# An antibody Fv against an anti-sigma-factor antagonist from Thermincola potens

The surface that the binder covers is mostly helical, with a few loop residues alongside, and it mixes hydrophobic side chains with acidic and other polar ones. It belongs to an anti-sigma-factor antagonist from Thermincola potens. All the structures and binding outcomes here come from computational prediction, and none is measured.

Target sequence: MCMLQINRAETGETVQISLSGDLDISSVNIFRRCTDDLCSDAREIHFDLSGLEFIDSTGVGALAEMVDLLEGKGYKVKFTNITDDIYEILEIIGLPQWLGEEKFYRQNE

Starting antibody Fv: VH: QVQLVQSGAEVKKPGSSVKVSCKASGGTLEFPTISWVRQAPGQGLEWMGGILPVFGLTNYAQKFQGRVTITADESTSTAYMELSSLRSEDTAVYYCARYEVDLDGNRKEYWGRGTLVTVSS VL: DIQMTQSPSTLSASVGDRVTITCRASEGIDDLLAWYQQKPGKAPKLLIYKASTLYSGVPSRFSGSRSGTEFTLTISSLQPDDFATYYCQQYKKKPWTFGGGTKVEIK

In silico complex, binder last:
């Protein structure tokens, strides 16, 4: 079991948030706080999922909630470097179709 | 195979509400996205909104925001669309559609036969 | 909202003709476009998704292509069963929007 780790970096108007480990019921609260105290200059939030090893349905729900929250505040949101295994889970649940496929970028994109 | 069975035709007065049901039958169901699309007589197709039932998340086209409510009951495998404050312009056939992706990555799409809602005084 | 401009609105053709229908998106939608066939009193039926991927069970005479924001549905040799109305739909960004439709009629 891999504890969720979150690294945040700001470059210009873009905040990059890198996730590694497991995003599930045991770690979603860590994820929910990852955008606390965003700078007023930020306009885009990019979630790098290259290090994400596992996600359950609670984790997928948290991704959906985060997009709603951030877009409600006027941010543009993307999920990047999504591995094939993670993308398959997201696709079966219907998340890219639900939120907009333009927000989801697989590792070869 | 999944089949989507919609409730029967309805005749409504202006200002009232209608609630159309869409029941999935056959096969094992996960709850992928369910959309509602309408078509006025002689007109094209118009997406109204949808639901991701596993999380209870809804999204509505701005045109219908405030008048449409889409819900799902997982125990009965039934989605509902309620449209309030009906006008004559709401006379249309209302379709439910279900979208999913199978384990091989192939798109699967199912449509109900439609429900005619007529709004007249 | 992304607008889909479909043309022509009506097309007369004979069995055996090659038929082409076009849709233009008001902004980039990548390949996230579907084509539907609809007959009177029936629900739409998916023909093509991802601009060019044939849906399961759809005859190979149907094909789709993309050039930038312009998309084309082609029926290589029209059959009696193909007289219907055809719609494009973008599904990149909500609200998902349809083209105005193309009615294919017997000449």
């Amino acid at each position: 079991m891999c504890m969720l780790q979150i690294n945040r970096a700001e470059t210009g108007e873009t905040v990059q948030i890198s996730l590694s480990g497991d995003l599930d019921i045991s770690s979603v609260n860590i994820f929910r706080r990852c955008t606390d105290d965003l700078c007023s200059d930020a306009r885009e939030i990019h979630f790098d999922l290259s290090g994400l090893e596992f996600i359950d349905s609670t984790g997928v729900g948290a991704l959906a909630e985060m997009v709603d929250l951030l877009e409600g505040k006027g941010y543009k949101v993307k999920f990047t470097n999504i591995t094939d295994d993670i993308y398959e889970i997201l696709e079966i649940i219907g998340l890219p179709q639900w939120l907009g496929e333009e927000k989801f970028y697989r590792q070869n994109e | 195979q999944v089949q989507l069975v919609q409730s029967g035709a309805e005749v409504k007065k202006p200002g009232s509400s209608v609630k159309v049901s869409c029941k999935a039958s056959g096969g094992t169901l996960e709850f992928p996205t369910i959309s509602w699309v309408r078509q006025a007589p002689g007109q094209g197709l118009e997406w109204m909104g949808g639901i991701l039932p596993v999380f209870g998340l809804t999204n509505y086209a701005q045109k219908f925001q405030g008048r449409v409510t889409i819900t799902a009951d997982e125990s009965t495998s039934t989605a509902y669309m309620e449209l309030s404050s009906l006008r004559s312009e709401d006379t249309a056939v209302y379709y439910c559609a279900r979208y999913e992706v199978d384990l091989d990555g192939n798109r699967k799409e199912y449509w109900g036969r439609g429900t005619l809602v007529t709004v007249s005084s | 909202d992304i607008q889909m401009t479909q043309s022509p609105s009506t097309l007369s053709a004979s069995v055996g003709d090659r038929v082409t229908i076009t849709c233009r998106a008001s902004e980039g939608i990548d390949d996230l476009l579907a084509w539907y066939q609809q007959k009177p009193g029936k629900a739409p039926k998916l023909l093509i998704y991802k601009a060019s991927t044939l849906y399961s069970g759809v005859p190979s005479r149907f094909s789709g292509s993309r050039s930038g924001t312009e998309f084309t549905l082609t029926i290589s040799s029209l059959q009696p069963d193909d007289f219907a109305t055809y719609y494009c739909q973008q599904y990149k960004k909500k609200p998902w929007t349809f083209g105005g439709g193309t009615k294919v009629e017997i000449k």

Residues are numbered sequentially along each chain, not by an antibody numbering scheme. Each step makes a replacement in the parent, meaning the best design so far, and is judged against it. The first parent is the starting Fv, which has no reliably predicted position on the target.

## Step 1: heavy-chain L52->I

Heavy-chain L52->I, in CDR-H2, is predicted to weaken binding. Isoleucine keeps the size and hydrophobicity of leucine but branches closer to the backbone. Neither design docks convincingly, so no contact explains the loss, and the parent keeps its leucine.

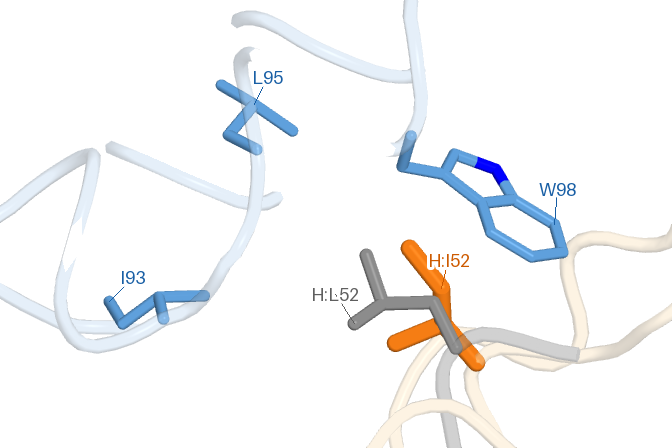
Heavy-chain L52->I with target I93, L95 and W98, showing the old side chain in gray, the new one in orange and target residues in blue. These views use one predicted model apiece and draw its polar contacts as dashes; the text counts only contacts that most of the models share.

## Step 2: heavy-chain L103->F

With heavy-chain L103->F in CDR-H3, predicted binding stays about the same. An aromatic ring offers more nonpolar surface than leucine, but the placement of the Fv remains uncertain. The replacement is not carried forward.

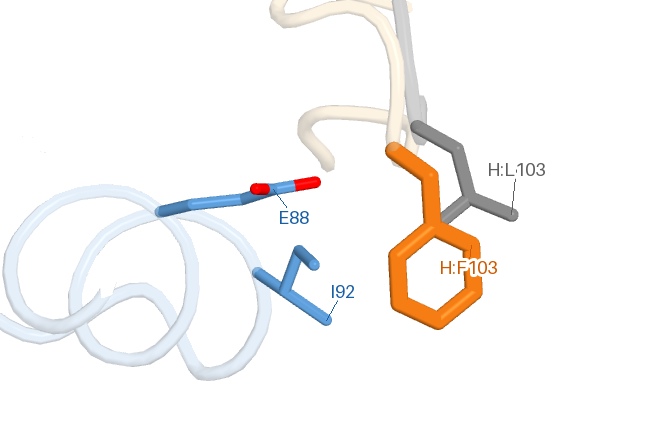
Heavy-chain L103->F with target E88 and I92.

## Step 3: heavy-chain L57->A

The modelled interface deteriorates with heavy-chain L57->A, and the parent stands. Alanine cuts this CDR-H2 side chain back to a methyl group. Losing hydrophobic surface is a plausible cost, though neither model is dependable enough to show a lost contact.

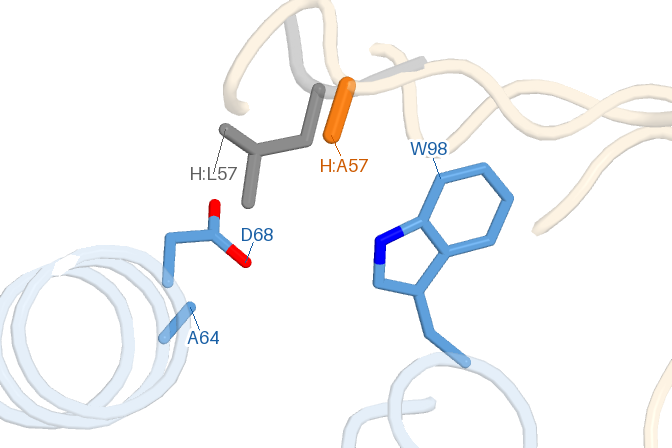
Heavy-chain L57->A with target A64, D68 and W98.

## Step 4: heavy-chain L103->W

Heavy-chain L103->W leaves the predicted stability of the complex essentially unchanged. The tryptophan rests against target I92, whereas the leucine has no contacts that can be trusted. An indole is a reasonable partner for isoleucine, yet the contact brings no clear gain. Neither aromatic residue improves on leucine at this CDR-H3 position, so L103 stays.

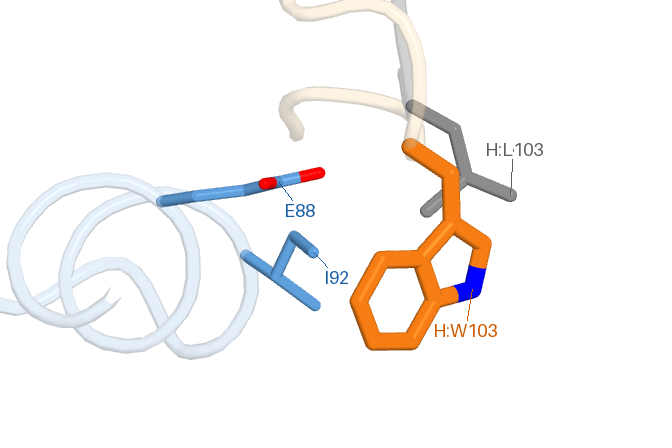
Heavy-chain L103->W with target E88 and I92.

## Step 5: heavy-chain G50->P

Heavy-chain G50->P, at the start of CDR-H2, is predicted to destabilize the complex and is dropped. It exchanges the most flexible residue for the most constrained and removes a backbone NH. That could disturb the loop, but the binding geometry is unresolved both before and after.

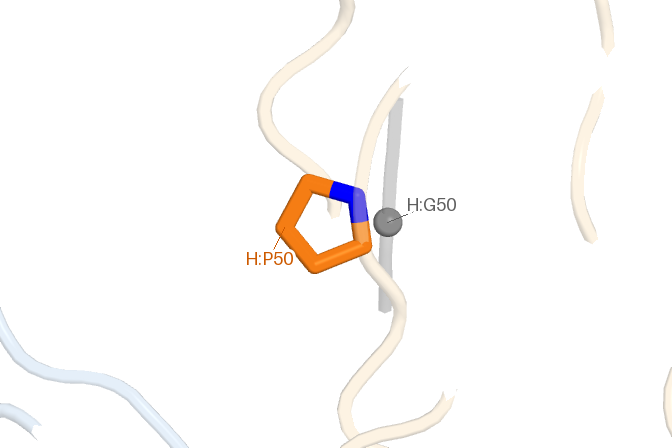
Heavy-chain G50->P, with the old binder laid onto the new pose and no target residue near enough to draw.

## Step 6: heavy-chain I51->Y

Predicted binding weakens with heavy-chain I51->Y. This CDR-H2 position commonly faces into the antibody domain, where a larger ring with a hydroxyl may fit poorly. No reliable contacts are available to test that idea. The parent retains I51.

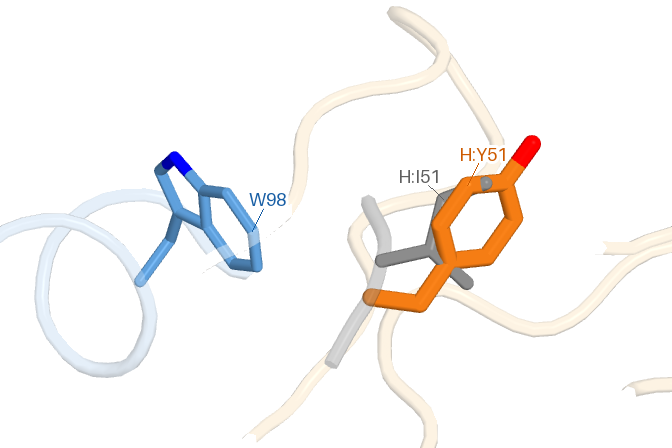
Heavy-chain I51->Y with target W98.

## Step 7: heavy-chain F55->H

After heavy-chain F55->H, the modelled interface deteriorates. Histidine keeps a flat ring in CDR-H2, but a smaller and more polar one. The position may prefer a hydrophobic ring, although the docking is too uncertain to identify its partners. F55 is kept.

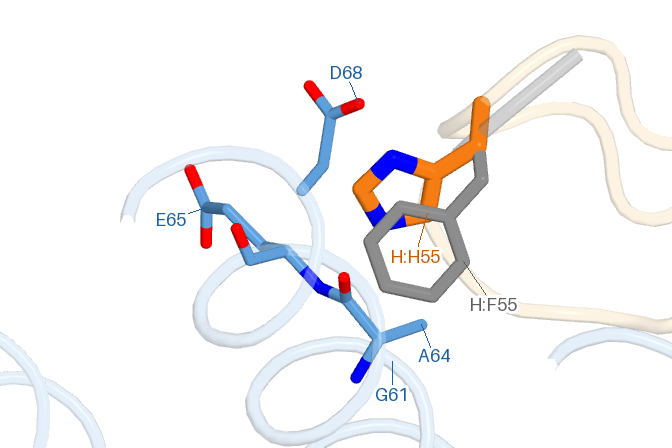
Heavy-chain F55->H with target G61, A64, E65 and D68, the old binder laid onto the new pose.

## Step 8: light-chain Y91->N

Light-chain Y91->N makes no appreciable difference to predicted binding and is not adopted. A large CDR-L3 ring becomes a small amide, and the Fv still has no settled orientation. A neutral result in this setting says little about what the tyrosine would do in a well-formed interface.

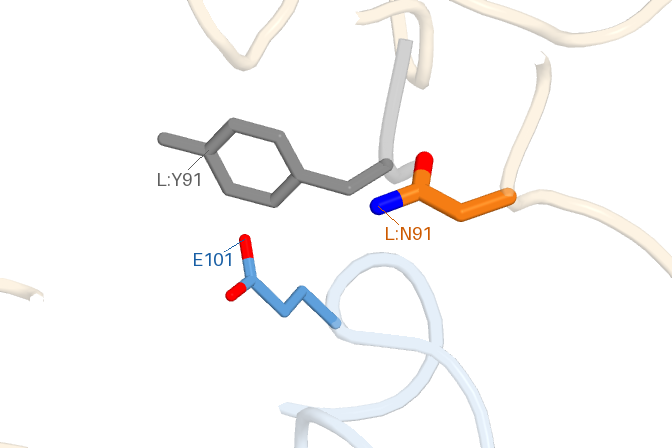
Light-chain Y91->N with target E101.

## Step 9: heavy-chain G50->T

Heavy-chain G50->T is predicted to weaken binding, again without trustworthy contacts. Threonine and proline differ greatly, but both add bulk and restrict the backbone. Their shared result suggests that this position needs the small size or the flexibility of glycine, which the parent keeps.

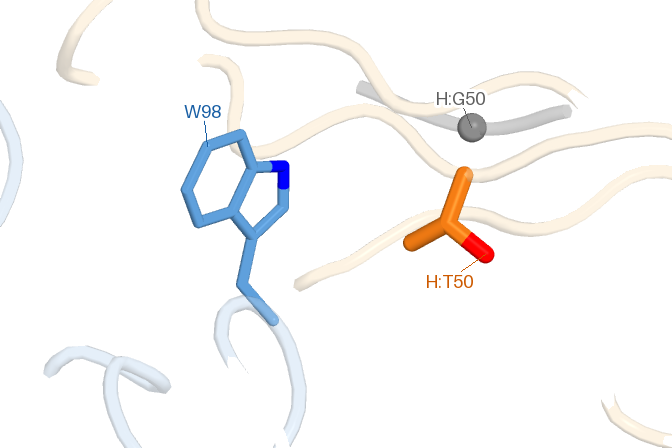
Heavy-chain G50->T with target W98.

## Step 10: heavy-chain L52->P

The complex is predicted to be less stable with heavy-chain L52->P. Proline shortens the reach of the side chain and constrains CDR-H2 directly before heavy-chain P53. Either effect could matter, and the poorly defined models cannot separate them. The replacement is discarded.

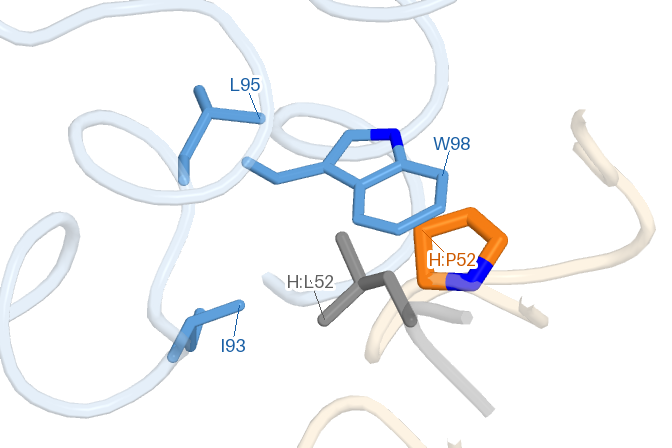
Heavy-chain L52->P with target I93, L95 and W98.

## Step 11: heavy-chain L52->D

Heavy-chain L52->D is predicted to destabilize the complex, so the parent is still the starting Fv. Aspartate puts a charge in place of a nonpolar group, which would be costly to bury. The docking remains ambiguous, and charge cannot be the whole story at this position, since isoleucine and proline also fare worse than leucine.

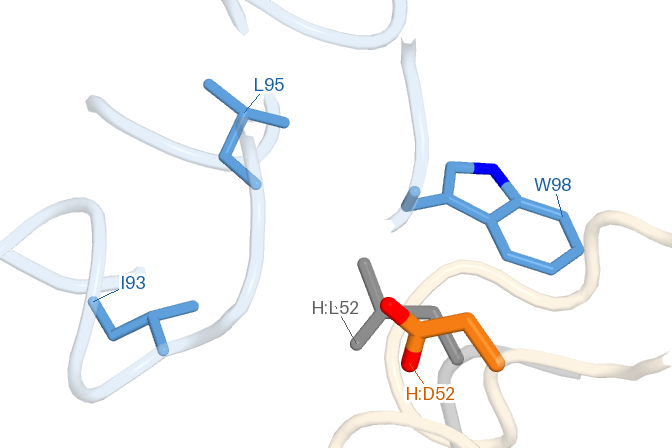
Heavy-chain L52->D with target I93, L95 and W98.

## Step 12: heavy-chain L52->F

With heavy-chain L52->F, the modelled interface improves greatly, and this design becomes the parent. Where the leucine design has no dependable placement, the phenylalanine lies against target I93 and W98. These aliphatic and aromatic side chains make a good hydrophobic seat for a phenyl ring.

The likely lesson is that the position needs reach and a broad nonpolar face together. Leucine and isoleucine are hydrophobic but smaller and not flat, proline is shorter still, and aspartate is short and charged.

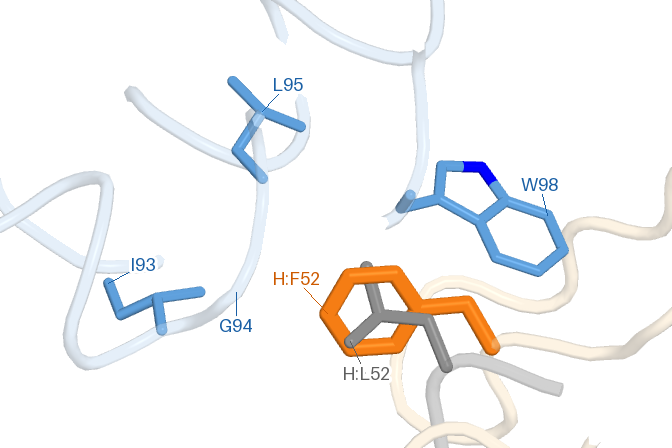
Heavy-chain L52->F with target I93, G94, L95 and W98.

## Step 13: light-chain K92->Y

Light-chain K92->Y, in CDR-L3, is predicted to strengthen binding and joins heavy-chain F52 in the parent. The lysine touches target E102 without forming a salt bridge. The tyrosine lies against both E101 and E102, and its backbone forms hydrogen bonds with theirs.

Lysine might seem the natural partner for glutamates, but the ring may help seat the loop so that the backbones can pair. The gain comes despite losses elsewhere: light-chain K50 gives up a salt bridge with target E91, and light-chain K94 loses a hydrogen bond to the backbone of target W98.

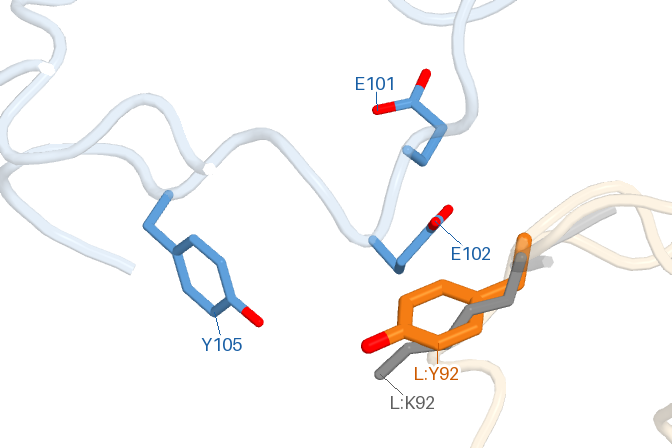
Light-chain K92->Y with target E101, E102 and Y105.

## Step 14: heavy-chain L57->I

Heavy-chain L57->I is predicted to weaken binding sharply, and the parent is unchanged. Leucine contacts both target A64 and W98, while isoleucine keeps W98 and loses A64.

The side chains are isomers, so shape is the probable cause. Leucine branches farther from the backbone and appears better able to span the two target residues. The poorer result for the short alanine in step 3, on the starting Fv, fits the same reading.

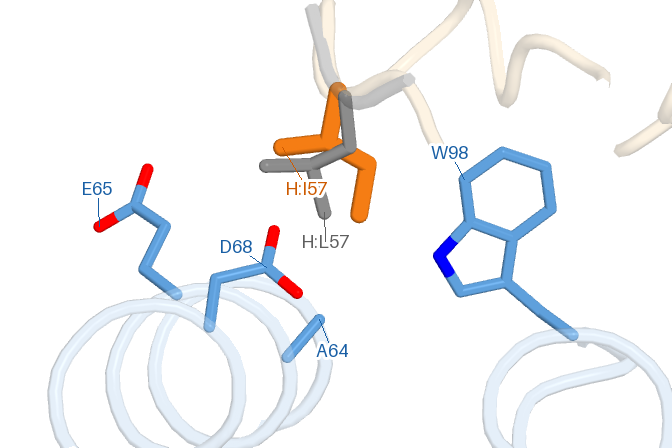
Heavy-chain L57->I with target A64, E65, D68 and W98.

## Step 15: light-chain L32->Y

Light-chain L32->Y, in CDR-L1, is predicted to stabilize the complex and is carried forward. Both side chains touch target E101, and no new hydrogen bond appears, so the contacts alone do not explain the gain. A broad ring with a polar tip may suit the surroundings of a glutamate better than leucine does.

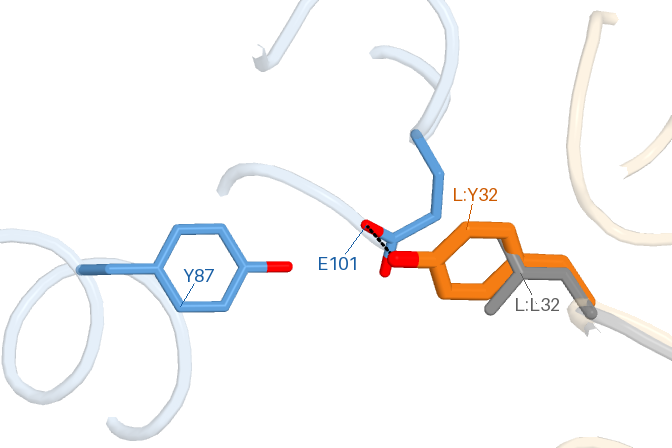
Light-chain L32->Y with target Y87 and E101.

## The resulting Fv

The best design overall combines heavy-chain L52->F, light-chain K92->Y and light-chain L32->Y. It is predicted to bind far better than the starting Fv, and its interface is modelled with confidence.

Final sequence: VH: QVQLVQSGAEVKKPGSSVKVSCKASGGTLEFPTISWVRQAPGQGLEWMGGIFPVFGLTNYAQKFQGRVTITADESTSTAYMELSSLRSEDTAVYYCARYEVDLDGNRKEYWGRGTLVTVSS VL: DIQMTQSPSTLSASVGDRVTITCRASEGIDDYLAWYQQKPGKAPKLLIYKASTLYSGVPSRFSGSRSGTEFTLTISSLQPDDFATYYCQQYYKKPWTFGGGTKVEIK

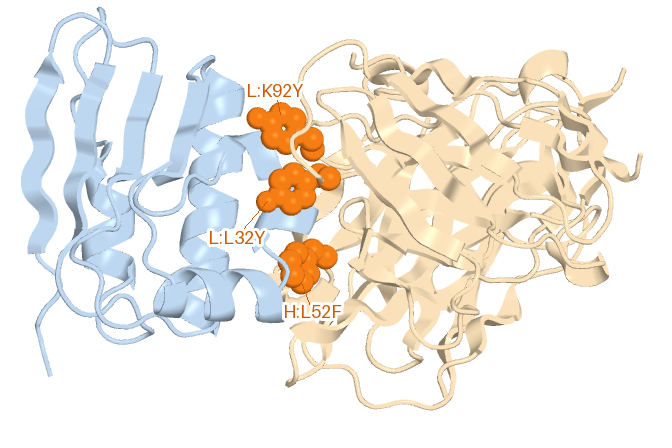
The whole final complex, with the target in pale blue, the binder in pale orange and the side chains that differ from the start as orange spheres.

## What this target wants from a binder

The predictions favor hydrophobic coverage of target I93 and W98, largely from CDR-H2. Phenylalanine at heavy-chain 52 meets both and gives the largest predicted gain. Leucine at heavy-chain 57 spans target A64 and W98, and phenylalanine at heavy-chain 55 covers target V60, G61 and I93, which plausibly explains its advantage over histidine.

Positions that are never varied complete this patch in the model, so their preferences are untested. Heavy-chain F31 touches target S57 and I93, heavy-chain V101 meets target I92, and heavy-chain Y99 lies against target Q97. Heavy-chain T33 and N59 both contact target W98 and supply hydrogen bonds, T33 to Q97 and N59 to the W98 backbone.

At target E101 and E102, the predictions favor tyrosines at light-chain 32 and 92, with backbone hydrogen bonding from the latter. Light-chain K93 also touches target E102, and light-chain W96 rests on target G100. An acidic patch need not call for a positive charge at every facing position.

The modelled outcomes argue against isoleucine, proline or aspartate at heavy-chain 52, alanine or isoleucine at 57, and histidine at 55. They also disfavor proline or threonine in place of heavy-chain G50 and tyrosine in place of I51, while larger rings at heavy-chain 103 offer no clear benefit. Apart from isoleucine at 57, these warnings rest on comparisons with an uncertainly docked parent. The clearest preference is for nonpolar side chains of well-matched shape around target I93 and W98, where even exchanging leucine for its isomer can cost a great deal of predicted binding.